The target was a transposase.

Target sequence: MSAPIVVHHSAPTGGRVVTINGEMVGLVHDDHGLIELLRRAGVYDAEHCLDDPHWIEWHGGPAHRYEAA

Starting minibinder: SESLDEIADEVADQIEKRKGKLSKMERIAERRLKKAPEASKEIIIKEIEIIKEAKKNPKNIKKVFKEELKKMPNVEKSILLLNLQRILYKLANQ

A model of the two together, with the target as the first chain:
């Protein structure tokens, strides 16, 4: 089973689409935005998910980077 | 990639395997509800309700989850499944 949270590659205009279990839940532009998206979705202890590959995968670009590709 | 229905089946299987821990799962979700932002409270309430229904029908846990999840929009379903995955992971690694 792949990680349930996926941060996809940067959009051409910047930011990264986030899916939870395959469903698009938002577009985020930095780690703070990602943490807030997860917290509003109901994910507890969201800031500790960001570096846990059991919970999050970063596709197409390095973790914590959101620059337009 | 894995469909939302496939993920739901896997989560239901994990819950059934741990049906003796349903009350602990409920307590974990209730603590999360207390600390939750207002925007997230409704989905945590649904999570708690599904756990309570499973407690009432422990021989039909997969059926209960399938029926309750069908009532939800896919975005809500996806988030609820993540929350249950988080609780199940905590129980497996304590």
């Amino acid at each position: 089973m792949s990680a349930p949270i996926v941060v996809h590659h940067s959009a051409p205009t910047g930011g990264r689409v986030v899916t939870i279990n395959g469903e698009m839940v938002g577009l985020v532009h930095d780690d703070h935005g990602l943490i807030e998206l997860l917290r509003r979705a109901g994910v507890y202890d969201a800031e500790h998910c960001l570096d846990d590959p059991h919970w999050i995968e970063w596709h197409g670009g390095p973790a914590h980077r959101y620059e337009a590709a | 990639s894995e469909s939302l229905d496939e993920i739901a089946d896997e989560v239901a299987d994990q819950i059934e395997k741990r049906k003796g821990k349903l009350s602990k799962m409920e307590r974990i979700a209730e603590r999360r509800l207390k600390k939750a932002p207002e925007a997230s409270k409704e989905i945590i309430i649904k999570e708690i309700e599904i756990i309570k229904e499973a407690k009432k029908n422990p021989k039909n846990i997969k059926k209960v989850f399938k029926e309750e999840l069908k009532k939800m929009p896919n975005v809500e379903k996806s988030i609820l499944l993540l929350n249950l995955q988080r609780i199940l992971y905590k129980l497996a690694n304590q």

Every structure and binding outcome here was computed, and nothing was measured.

## Candidate 1

The first candidate combined p.Gln85Arg and p.Tyr89Gln in the binder's fifth helix. Gln85 had hydrogen-bonded to target Asn21 and lain against target Trp55, while Tyr89 had rested on target His54 and Trp55. In this variant, the binder's predicted hold was far weaker. Arg85 only grazed target His54, and Gln89 made no lasting contact. Uncovering the large ring of target Trp55 was a plausible cause.

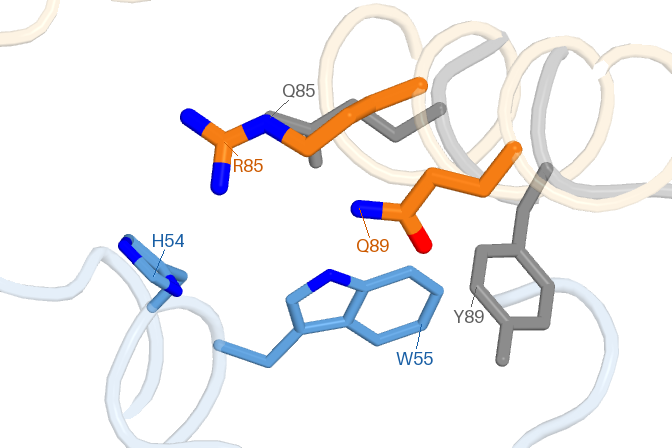
p.Gln85Arg and p.Tyr89Gln near target His54 and Trp55, with the old binder overlaid on the new pose, old side chains gray, new ones orange and target residues blue. Throughout, dashed lines are the polar contacts of just the one model drawn; some don't hold up in repeat predictions, and the text doesn't count them.

## Candidate 2

Next came p.Ser78Gln and p.Gln85Met. Binder Ser78 had hydrogen-bonded to the backbone of target Ile20 and, through its own backbone, to target Asn21; Gln85 had met target Asn21 and Trp55. Introducing the pair brought a steep decline in predicted binding. Gln78 bonded to target Asn21 but not Ile20, and Met85 kept only target Trp55. Glutamine was probably too long to reproduce serine's close fit.

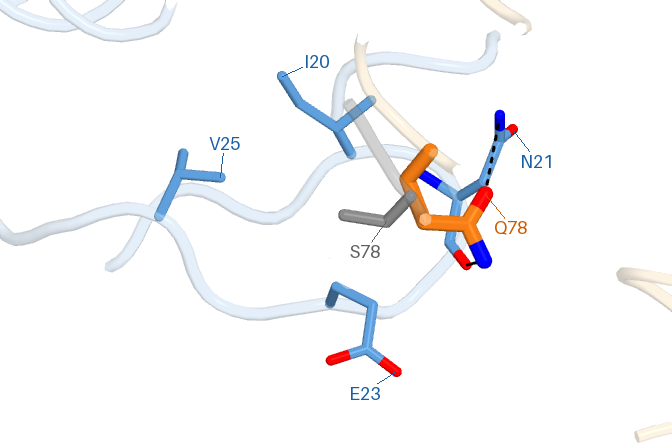
p.Ser78Gln beside target Ile20, Asn21, Glu23 and Val25.

## Candidate 3

This candidate carried p.Arg32Asn, p.Ser40Tyr and p.Arg86Ser. Binder Arg32 and Arg86 had both leaned on target Tyr44 and bonded to nearby backbone, with Arg86 also reaching target Trp55. Binder Ser40 had touched target Arg40. The computed verdict was strongly unfavorable. No reliable bound arrangement emerged, so the cause was uncertain, though serine was presumably too short to span the two aromatic rings.

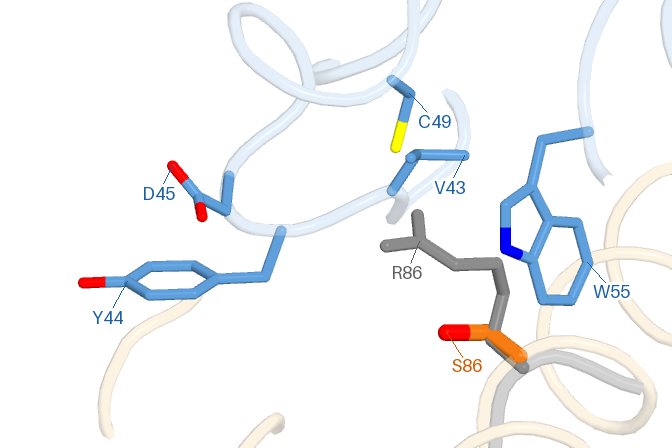
p.Arg86Ser with target Val43, Tyr44, Asp45, Cys49 and Trp55.

## Candidate 4

The changes p.Glu2Phe and p.Glu10Gln replaced first-helix residues that had only brushed target Met1. In the model, they appeared to leave the binder no better or worse. Phe2 settled against target Met1, while Gln10 had no steady partner. A greasy contact at the target's terminus apparently added little, and the starting sequence remained the working design.

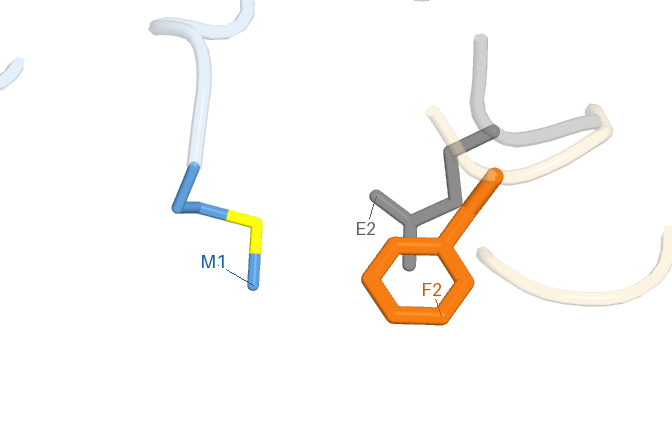
p.Glu2Phe beside target Met1.

## Candidate 5

Here p.Leu81Arg accompanied p.Arg86Phe. Binder Leu81 had skimmed target Asn21, and Arg86 had bridged target Tyr44 and Trp55. The variant's predicted grip was much weaker. Arg81 lay against target Asn21, but Phe86 retained only target Trp55. Losing both the packing and the backbone hydrogen bond at target Tyr44 may have been costly.

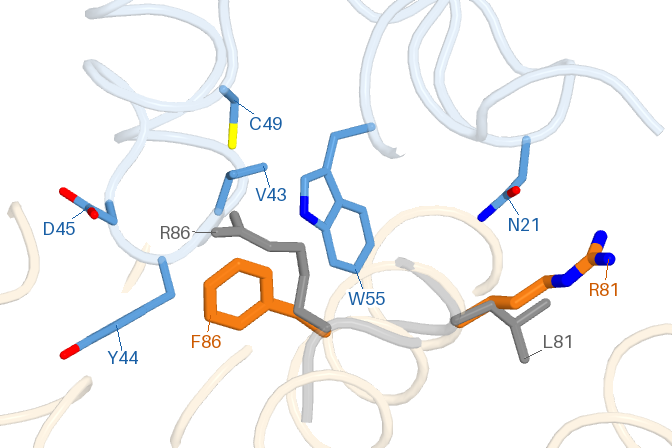
p.Arg86Phe and p.Leu81Arg with target Asn21, Tyr44, Trp55 and their neighbors.

## Candidate 6

This candidate paired p.Glu2Asn with p.Ser78Asn. Binder Glu2 had grazed target Met1, and Ser78 had met target Ile20, Asn21 and Glu23. The result was a sharp fall in predicted binding. Asn2 still grazed its partner, but Asn78 lost the bond to target Ile20, as glutamine had. Since position 2 had already tolerated replacement, position 78 was the likelier cause.

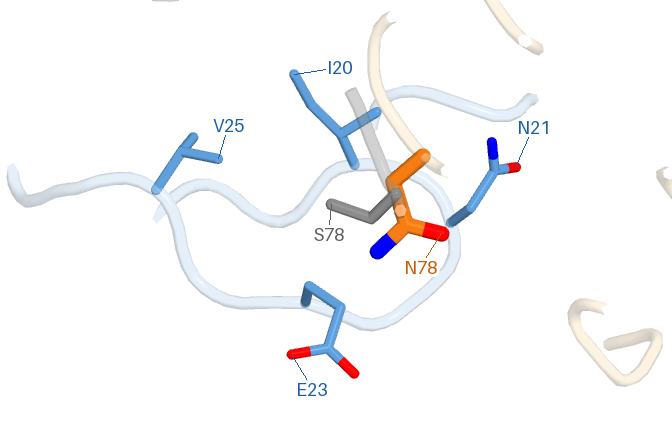
p.Ser78Asn beside target Ile20, Asn21, Glu23 and Val25.

## Candidate 7

The changes were p.Leu4Ile, p.Glu10Asp and p.Tyr89Gly. Binder Leu4 had rested on target Glu23, Glu10 had brushed target Met1, and Tyr89 had covered target His54 and Trp55. The modelled verdict was unfavorable. Ile4 made only glancing contacts, and Asp10 and Gly89 made no steady ones. Both candidates lacking Tyr89 had now fared worse, suggesting that its ring mattered.

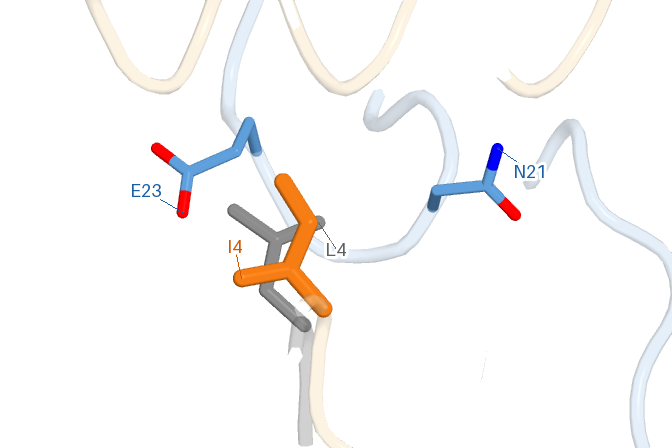
p.Leu4Ile near target Asn21 and Glu23.

## Candidate 8

Next were p.Leu82Val and p.Arg86Asp. Binder Leu82 had nestled among target Pro4, Ile5, Ile20, Val43 and Trp55, with Arg86 alongside on target Tyr44 and Trp55. In the model, the pair left the binder far worse at binding, and no dependable pose was found. Valine may have underfilled the hydrophobic pocket, while aspartate offered little reach and placed negative charge near target Asp45.

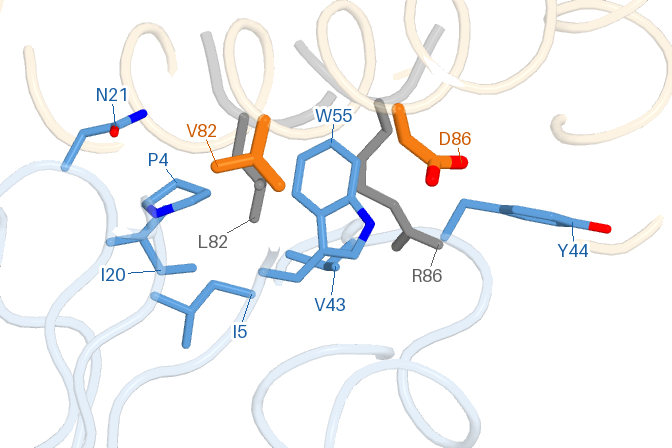
p.Leu82Val and p.Arg86Asp with target Pro4, Ile5, Ile20, Asn21, Val43, Tyr44 and Trp55.

## Candidate 9

This candidate combined p.Arg32Gly, p.Ile44Leu and p.Ile79Ser. Binder Arg32 had met target Gly42 and Tyr44, Ile44 had lacked a steady partner, and Ile79 had lain on target Val25 and Ala41. The predicted hold was essentially unchanged, and the working design stayed. Gly32 scarcely reached target Tyr44, but binder Leu44 and Asn83 now pressed against it, and Ser79 bonded to the backbone of target Ala41. These gains may have offset the losses.

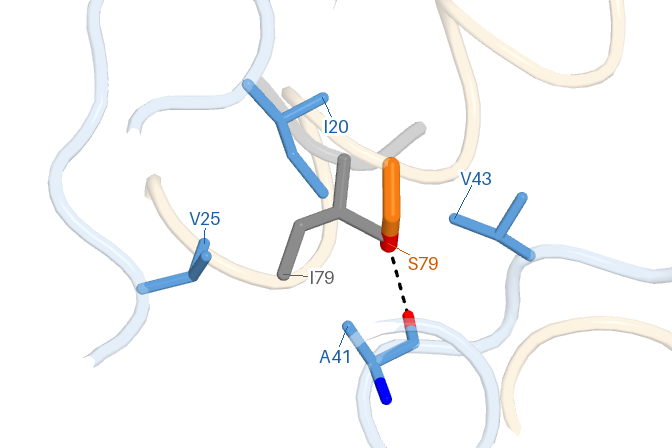
p.Ile79Ser among target Ile20, Val25, Ala41 and Val43.

## Candidate 10

The changes p.Ile28Glu and p.Lys90His affected peripheral positions: binder Ile28 had made no stable contact, and Lys90 had just brushed target Tyr44. Introducing them improved predicted binding, and this became the working design. Neither new residue touched the target steadily, although binder Ile87 now packed against target Tyr44 and Arg86 reached target Cys49. Other contacts were lost, so the gain had no clear structural explanation.

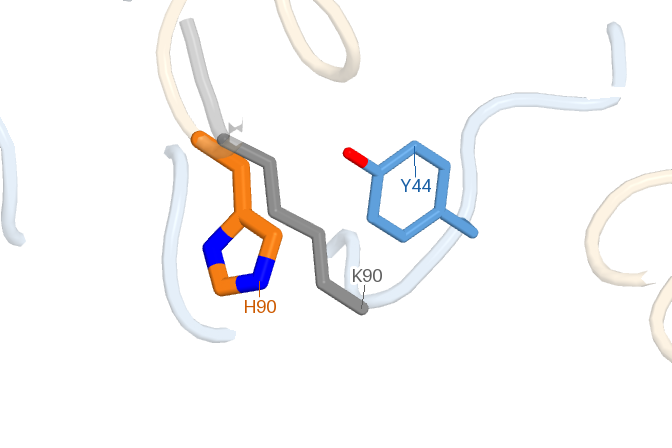
p.Lys90His near target Tyr44.

## Candidate 11

The working design then received p.Ser40Ala, p.Ala54Leu and p.Gln85Ser. Binder Ser40 had skimmed target Arg39, Arg40 and Gly42, Ala54 had lacked a steady partner, and Gln85 had engaged target Asn21 and Trp55. The computed verdict was favorable, and all three changes were carried forward. Ala40 and Leu54 behaved like their predecessors, while Ser85 kept only target Trp55. The contacts did not explain the improvement, but the bond from position 85 to target Asn21 appeared dispensable.

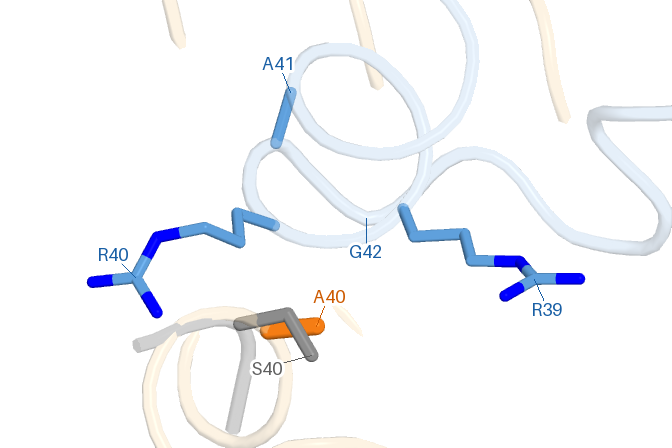
p.Ser40Ala beside target Arg39, Arg40, Ala41 and Gly42.

## Candidate 12

This candidate added p.Ile43Leu, p.Val75Ile and p.Arg86Tyr. Binder Ile43 had grazed target Ala41 and Gly42, Val75 had grazed target Glu23 to Val25, and Arg86 had spanned target Tyr44 and Trp55. In the model, the binder appeared about as good as before, and the changes were not kept. Leu43 and Ile75 remained marginal. Tyr86 covered both rings and hydrogen-bonded to target Asp45, which also gained a salt bridge from binder Arg32. The hydroxyl may explain why tyrosine was tolerated where phenylalanine had fared poorly.

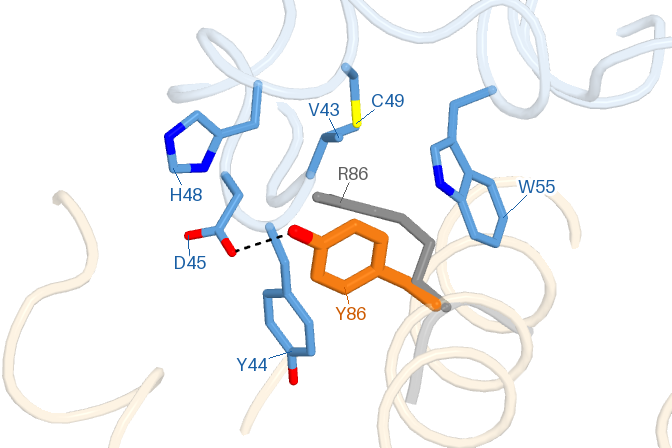
p.Arg86Tyr with target Tyr44, Asp45, Trp55 and their neighbors.

## Candidate 13

Here p.Leu4Ile was paired with p.Ser78Val. Binder Leu4 had lightly touched target Asn21 and Glu23, and Ser78 had bonded to target Ile20 and Asn21. The variant's predicted hold was weaker. The binder shifted, putting Ile4 against target Asn21 and Val78 against target Pro4 and Ile20, with both hydrogen bonds gone. Valine's branched side chain, lacking a hydroxyl, probably could not preserve the original seating.

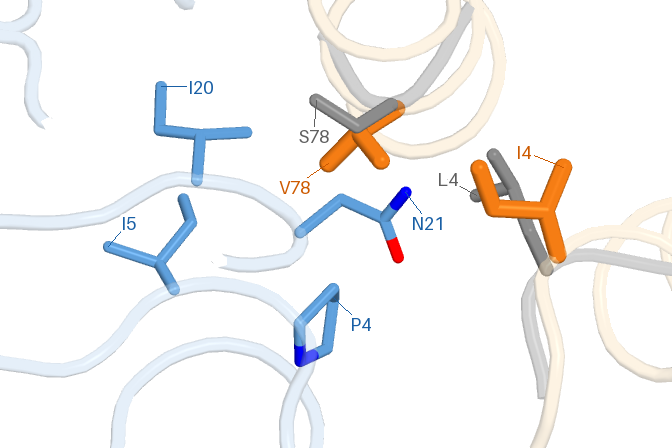
p.Ser78Val and p.Leu4Ile near target Pro4, Ile5, Ile20 and Asn21, with the old binder overlaid on the new pose.

## Candidate 14

The changes were p.Ser78Gly, p.Ile79Val and p.Arg86Glu. Binder Ser78 had bonded to target Ile20 and Asn21, Ile79 had rested on target Ala41 and Gly42, and Arg86 had bridged target Tyr44 and Trp55. Together they brought a large drop in predicted binding, with no trustworthy pose. Likely contributors were the missing hydroxyl, glycine's tendency to loosen helices and another acid near target Asp45.

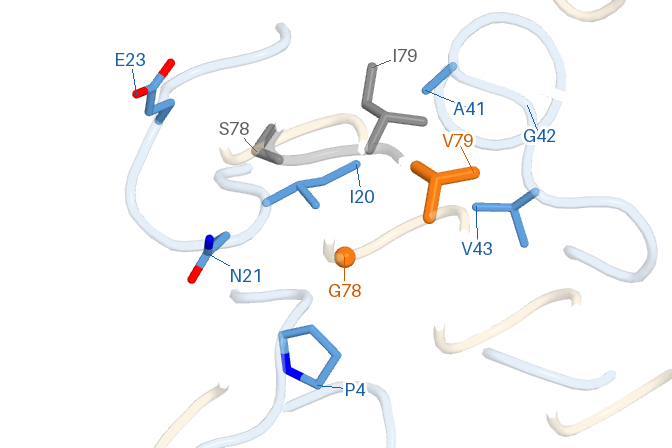
p.Ile79Val and p.Ser78Gly with target Ile20, Asn21, Ala41, Gly42 and their neighbors.

## Candidate 15

This candidate carried p.Arg32Trp, p.Ile79Lys and p.Leu81Asn. Binder Arg32 had leaned on target Tyr44, Ile79 had met target Ala41 and Gly42, and Leu81 had brushed target Asn21. The predicted verdict was unfavorable. Trp32 lay on target Val43 and Tyr44, Lys79 kept only target Ala41, and Asn81 remained marginal. Binder Asn83 and Ile87 lost interactions with target Tyr44, so the bulky newcomers may have disturbed the fifth helix's fit.

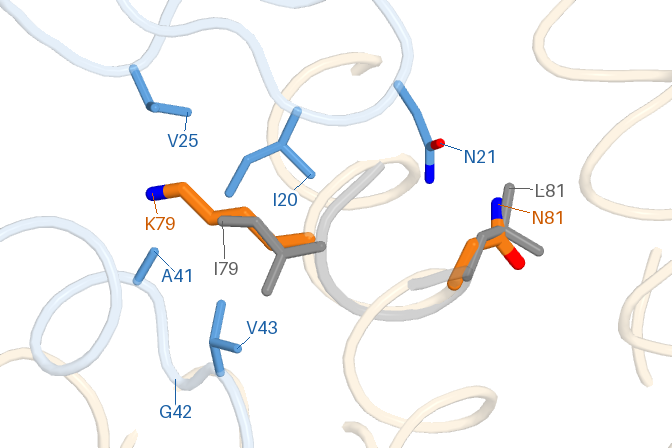
p.Ile79Lys and p.Leu81Asn with target Ile20, Asn21, Val25, Ala41, Gly42 and Val43.

## Candidate 16

The changes were p.Val75Lys, p.Ser85Trp and p.Arg86Met. Binder Val75 had skimmed target Glu23 to Val25, Ser85 had touched target Trp55, and Arg86 had bonded to target Tyr44 while covering it and Trp55. In the model, these left the binder worse at binding. Lys75 reached target Val25, Trp85 added target Met1, and Met86 kept both rings. However, positions 86 and 87 lost their hydrogen bonds to target Tyr44, which the extra packing apparently could not replace.

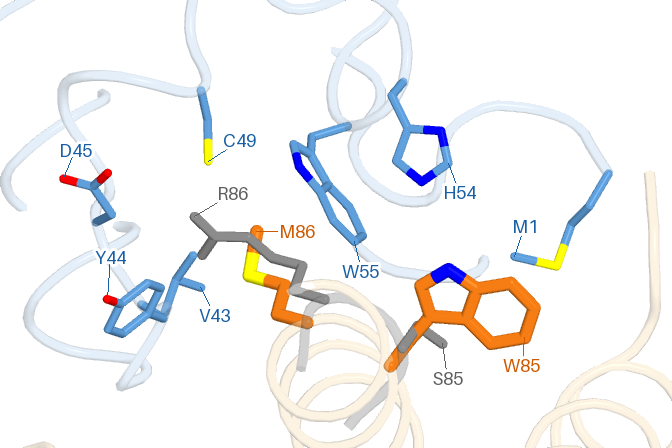
p.Arg86Met and p.Ser85Trp with target Met1, Tyr44, Trp55 and their neighbors.

## What the target favored

Candidate 11 was the best design overall, carrying p.Ile28Glu, p.Ser40Ala, p.Ala54Leu, p.Gln85Ser and p.Lys90His. Its interface was confidently modelled, and it was predicted to bind better than the starting design.

Final sequence: SESLDEIADEVADQIEKRKGKLSKMEREAERRLKKAPEAAKEIIIKEIEIIKELKKNPKNIKKVFKEELKKMPNVEKSILLLNLSRILYHLANQ

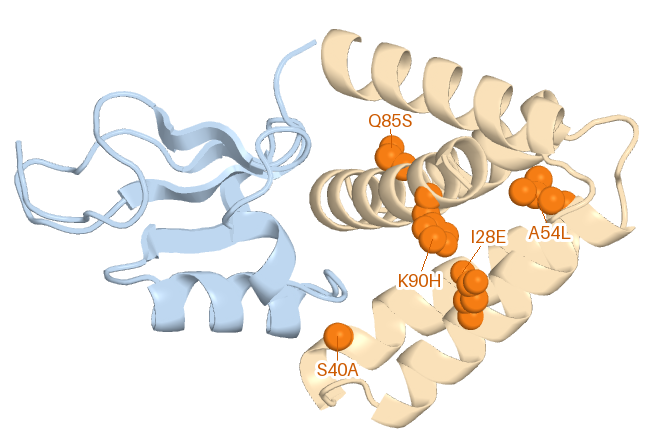
The final complex, with the target pale blue, the binder pale orange and side chains differing from the start as orange spheres.

The binder's fifth helix carried most of the interface. Although no change was tested alone, the predictions favored a small hydroxyl-bearing serine at position 78, bonded to the backbone of target Ile20, and leucine at 82, filling the hydrophobic pocket. Position 86 favored a long side chain that both covered target Tyr44 and Trp55 and made a hydrogen bond, as arginine and tyrosine did. Tyrosine at 89 was favored against target His54 and Trp55, with binder Asn83 and Ile87 supporting target Tyr44.

Serine was accommodated at binder positions 79 and 85, whereas candidates with lysine at 79, or arginine, methionine or tryptophan at 85, fared worse. The predictions argued against replacing Ser78, shrinking Leu82, removing the ring of Tyr89, or placing a short, acidic or purely hydrophobic residue at position 86.